The target is an OmpR/PhoB-type domain-containing protein.

Target sequence: MKASSIDVNLSTREIQVRGTAIPLGSRAFDILTVLMAAHGQVVSLEDILRKVWPDTVVEESNIRVHVCALRKALGEDRRLIQNIPGRGYRLTPRCDMPAARAGMSMASEER

Starting nanobody binder, numbered sequentially along the chain: EVQLLESGGGLVQPGGSLRLSCAASGFTIDDYLMSWVRQAPGKGPEWVSGIIGPGDFTYYADSVKGRFTISRDNSKNTLYLQMNSLRAEDTAVYYCARVQNFINFGDNYYRGQGTLVTVSS

Here is the predicted structure of the unmutated complex.
């Protein structure tokens, strides 16, 4: 069944990938929310650090660790999280495939 | 029941300012990605700005960056859009939206009826 590929529940801090809830660490989830808020714009490493680790001094390499976890949780949709070399990361929005009229292609016809 | 009620639109001259409000009921705006989306006559919807979580996780479309400011007042469960230095191309119906599925933006959000902003001499 292929409805929306990824559903995010901000109040419970959960994601579902193809209907299956996948746990994320707190920092990976926070990175996801920062990228979601930017609506497809590139979020710089500095902005990610400031927003995800506001009270902690961490190296930029820590972002990559958590992005790796996020991409693993997304599975087949990991390409939605794009590294823009020298600039940061973005989430590529995909607004052209709402639960595809299901009737997708089937196809139908049974022939 | 989720409701979003936009207000504050009107007629304004180029260079002027308006502040839009969106009163939310049936949910707590602090728990969701909230955004402003606008639709100019004869055009498709255009995302304007978004705000998520407590604090200042805010983002803007390039066309409004530096002129518009999104904010919220959690005690009133109300979202705002301060619009400065308005231009004729900002003329549109402005909608407050709660995003249901952020990865697939299409029609997956709740919105109100909108408030009309007209920028004209």

Nothing here was measured: all structures and outcomes are computed predictions.

## Step 1: I52D/F57W/N104S

With I52D/F57W/N104S, the binder is predicted to hold the target more loosely. Originally, I52 in CDR2 rests on target L10 and A37, F57 lies against target K51, and N104 in CDR3 hydrogen-bonds to target S4. The variant cannot be placed reliably, so its contacts are unknown. A charge at the nonpolar site of I52 may be costly, but no change is isolated. The starting design remains the running best.

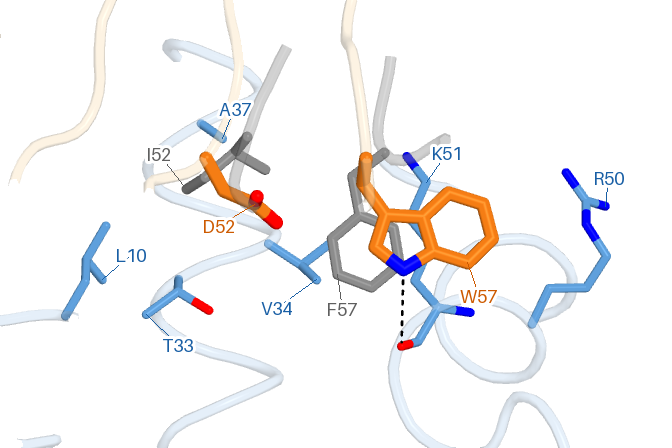
F57W and I52D, with old side chains gray, new ones orange, and target residues including L10, A37 and K51 blue. These views use one predicted model apiece and draw its polar contacts as dashes; only those that persist from model to model count as bonds in the text.

## Step 2: Y59V

Calculations indicate that Y59V is roughly neutral toward complex formation. In CDR2, valine keeps tyrosine's contacts with target A37 and A38 but no longer reaches K51, and the pose shifts. A small nonpolar group seems sufficient in this background, but the change is not kept.

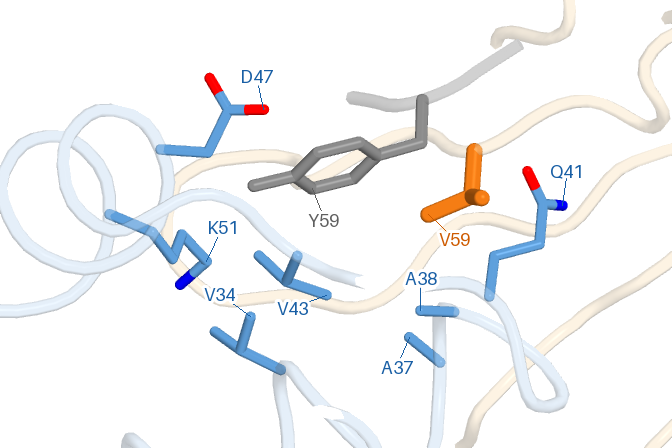
Y59V beside target A37, A38 and K51.

## Step 3: F102P

Applied to this binder, F102P is predicted to benefit binding. Both side chains touch target M36, but the binder settles differently: its F57 now meets target T33, and its Y59 hydrogen-bonds to target D47. Proline restricts the backbone, so it may shape CDR3 in a way that helps CDR2 engage. This becomes the running best.

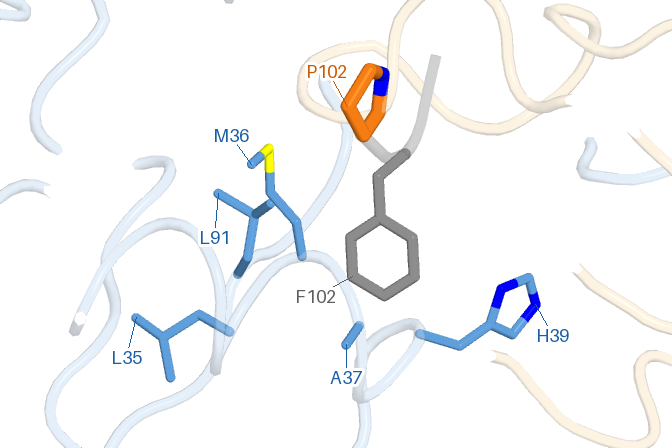
F102P near target M36, A37 and H39.

## Step 4: Y59F

Y59F sends predicted binding down from the running best. The ring still covers target V34, A37, A38, V43 and K51, but without its hydroxyl it cannot hydrogen-bond to D47. The pose shifts and some contacts elsewhere are exchanged. That bond had not yet formed in step 2, which could explain why tyrosine was dispensable then. Y59 stays.

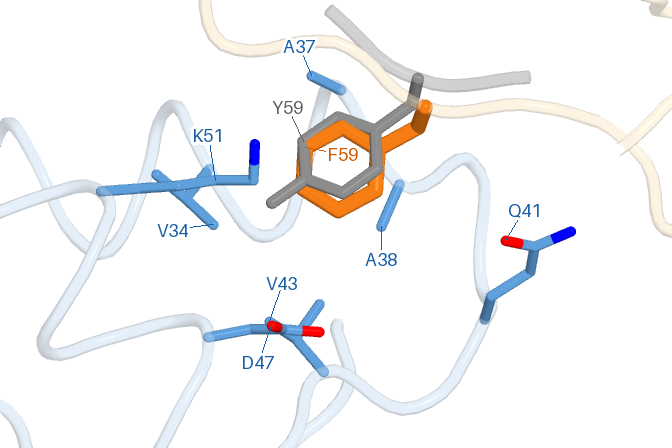
Y59F with target V34, V43, D47 and K51.

## Step 5: I103Y

I103Y weakens modelled binding and is dropped. In CDR3, isoleucine nestles among the nonpolar target residues I6, V8, M36 and L91. Tyrosine keeps I6 and L91 but trades V8 and M36 for P93 and R94, while binder F57, Y59 and F105 each lose some packing. The larger, more polar ring probably fits this patch poorly and displaces the binder.

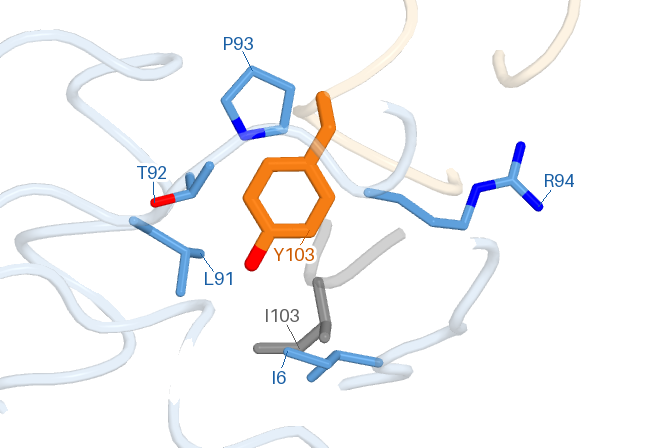
I103Y near target I6, L91, P93 and R94, with the old binder overlaid on the new pose.

## Step 6: N108F

Once N108F is introduced, the binder is expected to bind more loosely. Neither asparagine nor phenylalanine makes a lasting target contact from this CDR3 position, so the contacts do not explain the loss. N108 is retained.

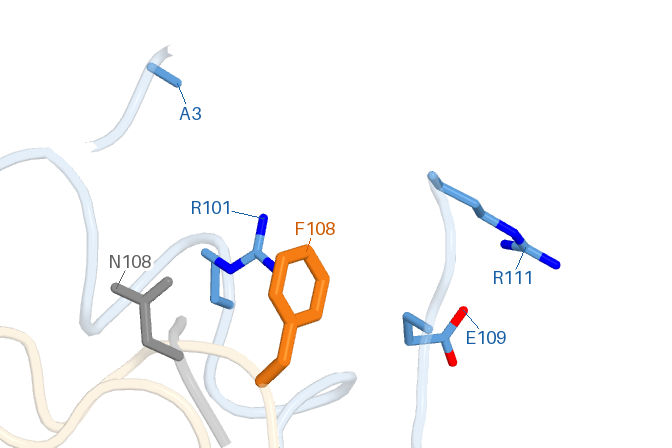
N108F with target A3, R101, E109 and R111.

## Step 7: I29F/F105P/G106Y

Calculations indicate that I29F/F105P/G106Y strongly disfavors complex formation. Proline gives up the packing of binder F105 against target H39 and P93, and Y106 loses glycine's faint contact with target residues 97 to 100. Position 29 in CDR1 has no stable partner either way. As the binder moves, its Y59 also loses the bond to target D47. Removing a ring while constraining the CDR3 backbone may distort the loop, though the changes cannot be separated. None is kept.

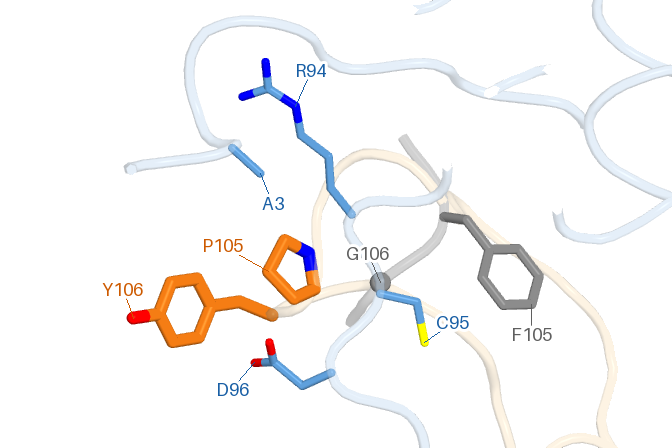
F105P and G106Y near target R94, C95 and D96, with the old binder overlaid on the new pose.

## Step 8: N104F

N104F is predicted to improve binding. Asparagine only grazes target S4, P93 and R94, whereas phenylalanine sits against I6, L80 and R94. The ring plausibly covers nonpolar surface that the small amide leaves unused. N104F joins F102P in the running best.

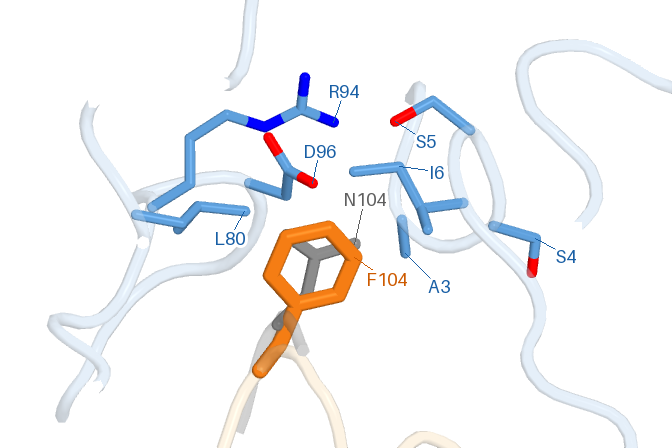
N104F among target I6, L80 and R94.

## Step 9: T58S/Y59F/Y109P

With T58S/Y59F/Y109P, computed binding falls below the running best. Binder F59 lacks the bond to target D47 and also lets go of V34 and V43. Serine loses threonine's light touch on target K51, and proline loses the contact of Y109 with target M106. In the shifted pose, binder I103 and F104 shed some packing too. The result agrees with step 4, although any of the changes may contribute, and the set is discarded.

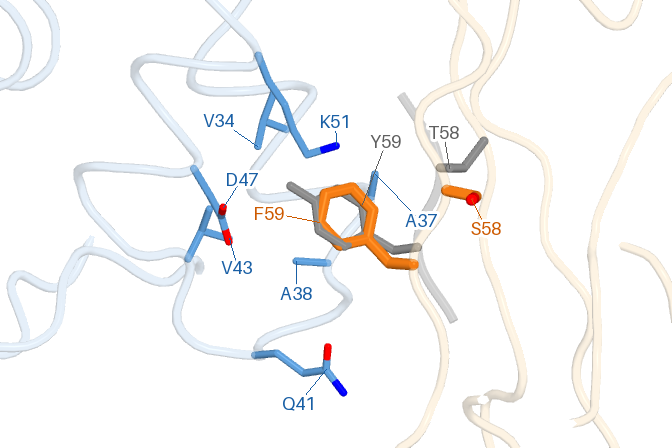
Y59F and T58S near target V34, D47 and K51.

## Step 10: G55R/F57Y/F105Y

G55R/F57Y/F105Y strengthens predicted binding. Where glycine had no partner, R55 in CDR2 forms a salt bridge with target D30, despite the nearby positive charge of target R27. Binder Y57 retains packing against target T33, V34 and K51 and adds a hydrogen bond to the K51 backbone. Binder Y105 covers the same target residues as phenylalanine: H39, G40, L91, T92 and P93. The new polar contacts are a plausible source of the gain, but no change is tested alone. All three carry forward.

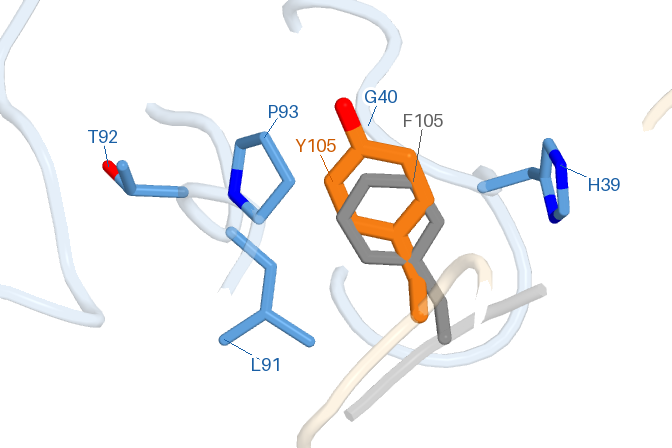
F105Y against target H39, G40, L91, T92 and P93.

## Step 11: L33H/Y59N/F104P

With L33H/Y59N/F104P in place, the binder is predicted to bind less tightly. Position 33 in CDR1 moves from target A37 to M36. Of tyrosine's broad footprint, N59 keeps only target A38, while P104 keeps only target R94. The shifted binder gains a backbone hydrogen bond from T58 to target K51 but loses the bond from N101 to target I6. Removing both aromatic rings probably outweighs the new contacts. The running best stands.

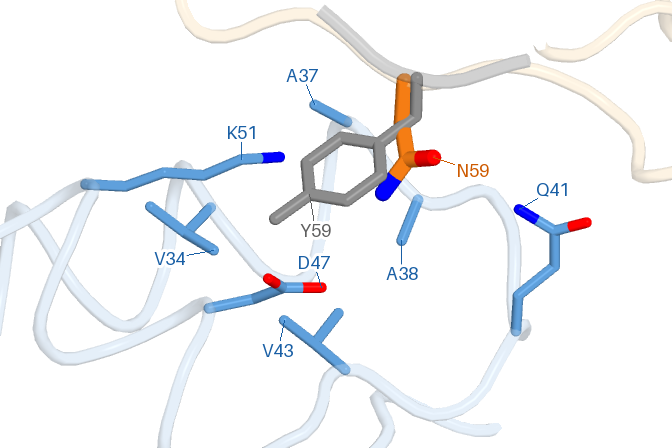
Y59N near target A38, D47 and K51.

## Step 12: D107E

Calculations show D107E to be about neutral for complex formation. Aspartate has no stable partner, while the longer glutamate reaches from CDR3 to hydrogen-bond with the backbone of target D96. This also brings negative charges together, which may cancel the benefit. D107 stays.

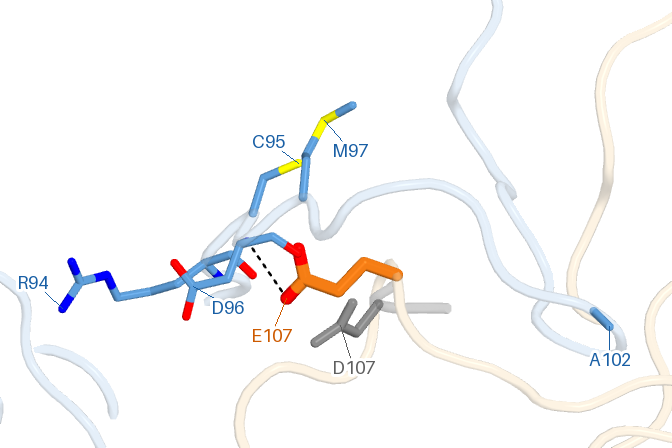
D107E near target R94, D96 and M97.

## Step 13: Q100N

Applied to the running best, Q100N is predicted to be neutral and is not adopted. Neither amide engages the target steadily from this CDR3 site. The pose shifts, with binder I103 exchanging target L80 for M36 and binder Y105 losing target G40 and P93, apparently at little net cost.

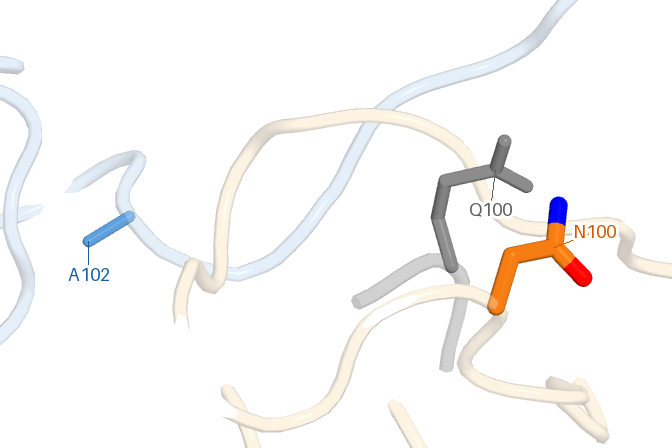
Q100N with target A102.

## Step 14: N108S

N108S leaves predicted binding level with the running best. Asparagine now brushes target P98, A99 and R101, while serine only skims target S105. Framework P45 picks up target M104 as the pose shifts. These marginal contacts seem to matter little, and the change is set aside.

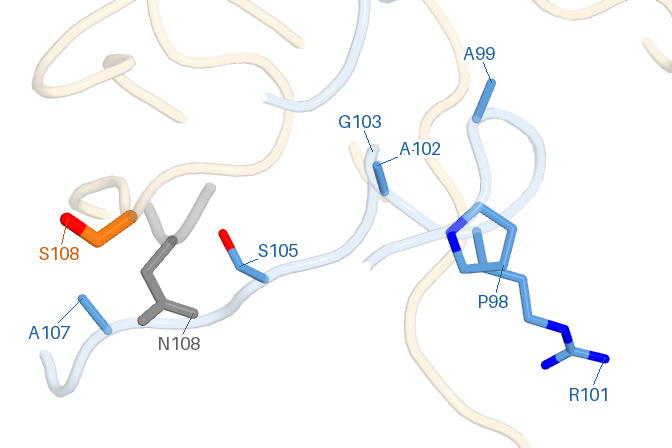
N108S near target P98, A99, R101 and S105.

## Step 15: I52W

I52W greatly weakens predicted binding and is rejected. Isoleucine fits among target L10, T33, M36 and A37, whereas the tryptophan variant yields no dependable pose. The bulky ring probably overfills this site. Together with step 1, this suggests a preference for a medium-sized nonpolar side chain.

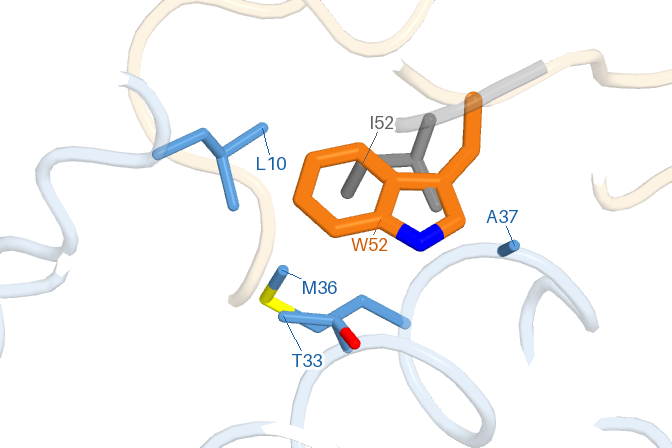
I52W with target L10, T33, M36 and A37.

## Step 16: F104Y

With F104Y, the binder is expected to bind about as before. Tyrosine still lies against target L80 and R94, but replaces packing against S4 and I6 with hydrogen bonds to the I6 backbone and R94. These bonds may just repay the lost packing and the cost of taking a hydroxyl out of water. F104 stays.

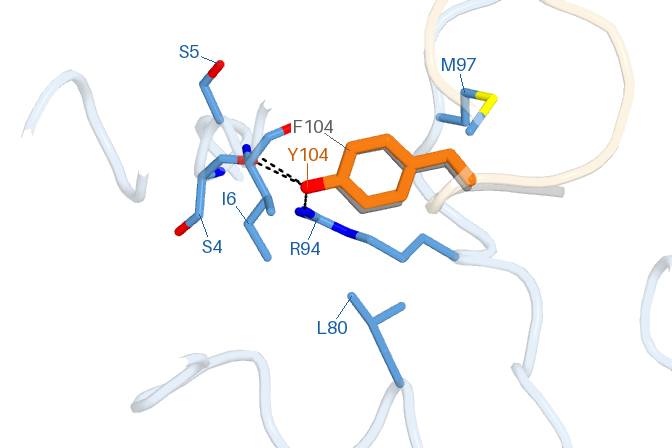
F104Y among target S4, I6, L80 and R94.

## Step 17: Y59V/Y105L/Y109D

Calculations indicate that Y59V/Y105L/Y109D heavily disfavors the complex. Binder V59 keeps only target A37 and A38, L105 keeps only target H39 and P93, and position 109 has no lasting contact before or after. Framework Y60 also loses its backbone hydrogen bond to target Q41. Unlike in step 2, Y59V now sacrifices the D47 bond and wider packing, and shrinking position 105 probably compounds the loss. Nothing is carried forward.

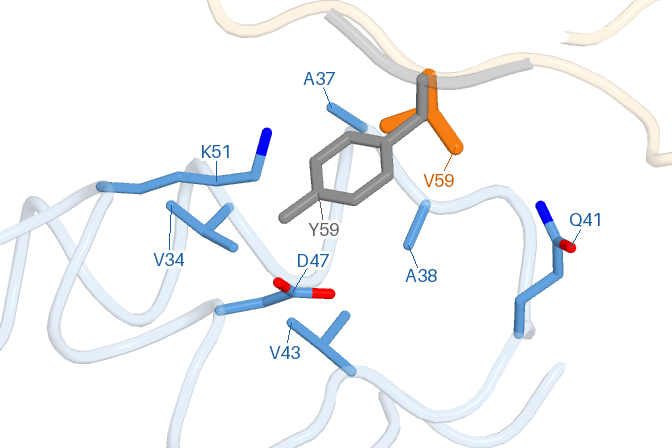
Y59V beside target A37, A38, Q41 and D47.

## Step 18: R55K/P102F/F104D

R55K/P102F/F104D is predicted to be roughly neutral for binding. Lysine preserves the salt bridge to target D30. Binder F102 and D104 give up their predecessors' packing and merely graze the target around I6. Binder L33 gains target M36, while binder I103 loses target V8 and L32. The contacts do not explain why removing two earlier gains costs so little. The running best is unchanged.

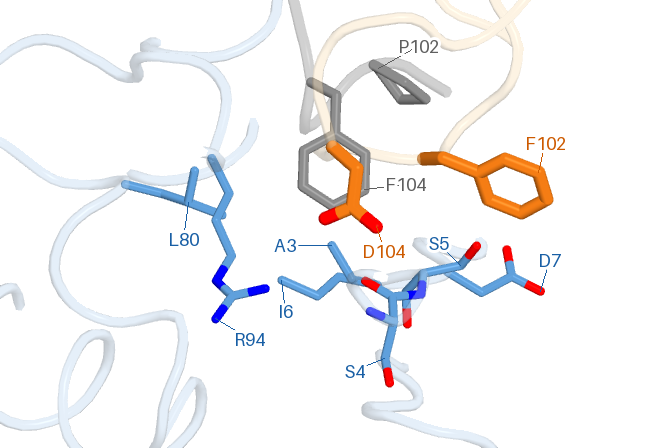
F104D and P102F near target S4, I6, L80 and R94.

## The resulting design

The overall best is the step 10 design, carrying G55R/F57Y/F102P/N104F/F105Y. It is predicted to bind far better than the start, with a confidently modelled interface.

Final sequence: EVQLLESGGGLVQPGGSLRLSCAASGFTIDDYLMSWVRQAPGKGPEWVSGIIGPRDYTYYADSVKGRFTISRDNSKNTLYLQMNSLRAEDTAVYYCARVQNPIFYGDNYYRGQGTLVTVSS

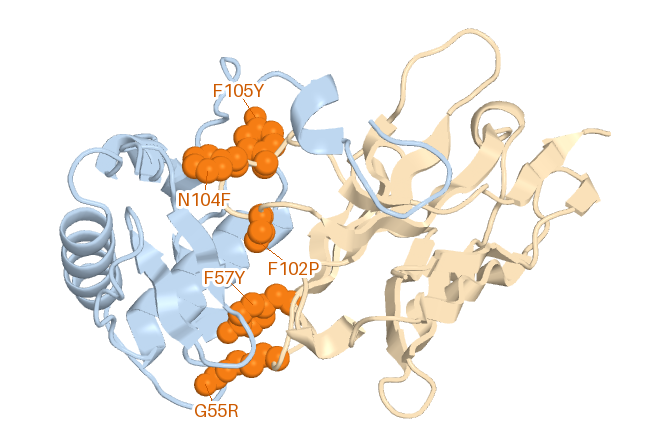
The whole final complex, with the target pale blue, the binder pale orange and side chains that differ from the start as orange spheres.

## What this target wants

In the binder's CDR2, the predictions favor a compact nonpolar residue at 52 and tyrosine at 59, whose ring covers the surface around target A37 while its hydroxyl reaches D47. A positive charge at 55 facing target D30 and a tyrosine at 57 bonding to the target's K51 backbone are favored as part of a combined change.

In CDR3, they favor proline at 102, isoleucine at 103 against target I6 and V8, phenylalanine or tyrosine at 104 beside target L80 and R94, and an aromatic ring at 105 across target H39 and P93. The preferences at 102 and 104 appear to depend on context, since one combination replaces both without a clear loss.

The predictions argue against bulky rings at 52, 103 or 108, and against removing the Y59 hydroxyl once it engages target D47. Less certainly, because the evidence comes from grouped changes, they also disfavor a negative charge at 52 and a smaller side chain at 105.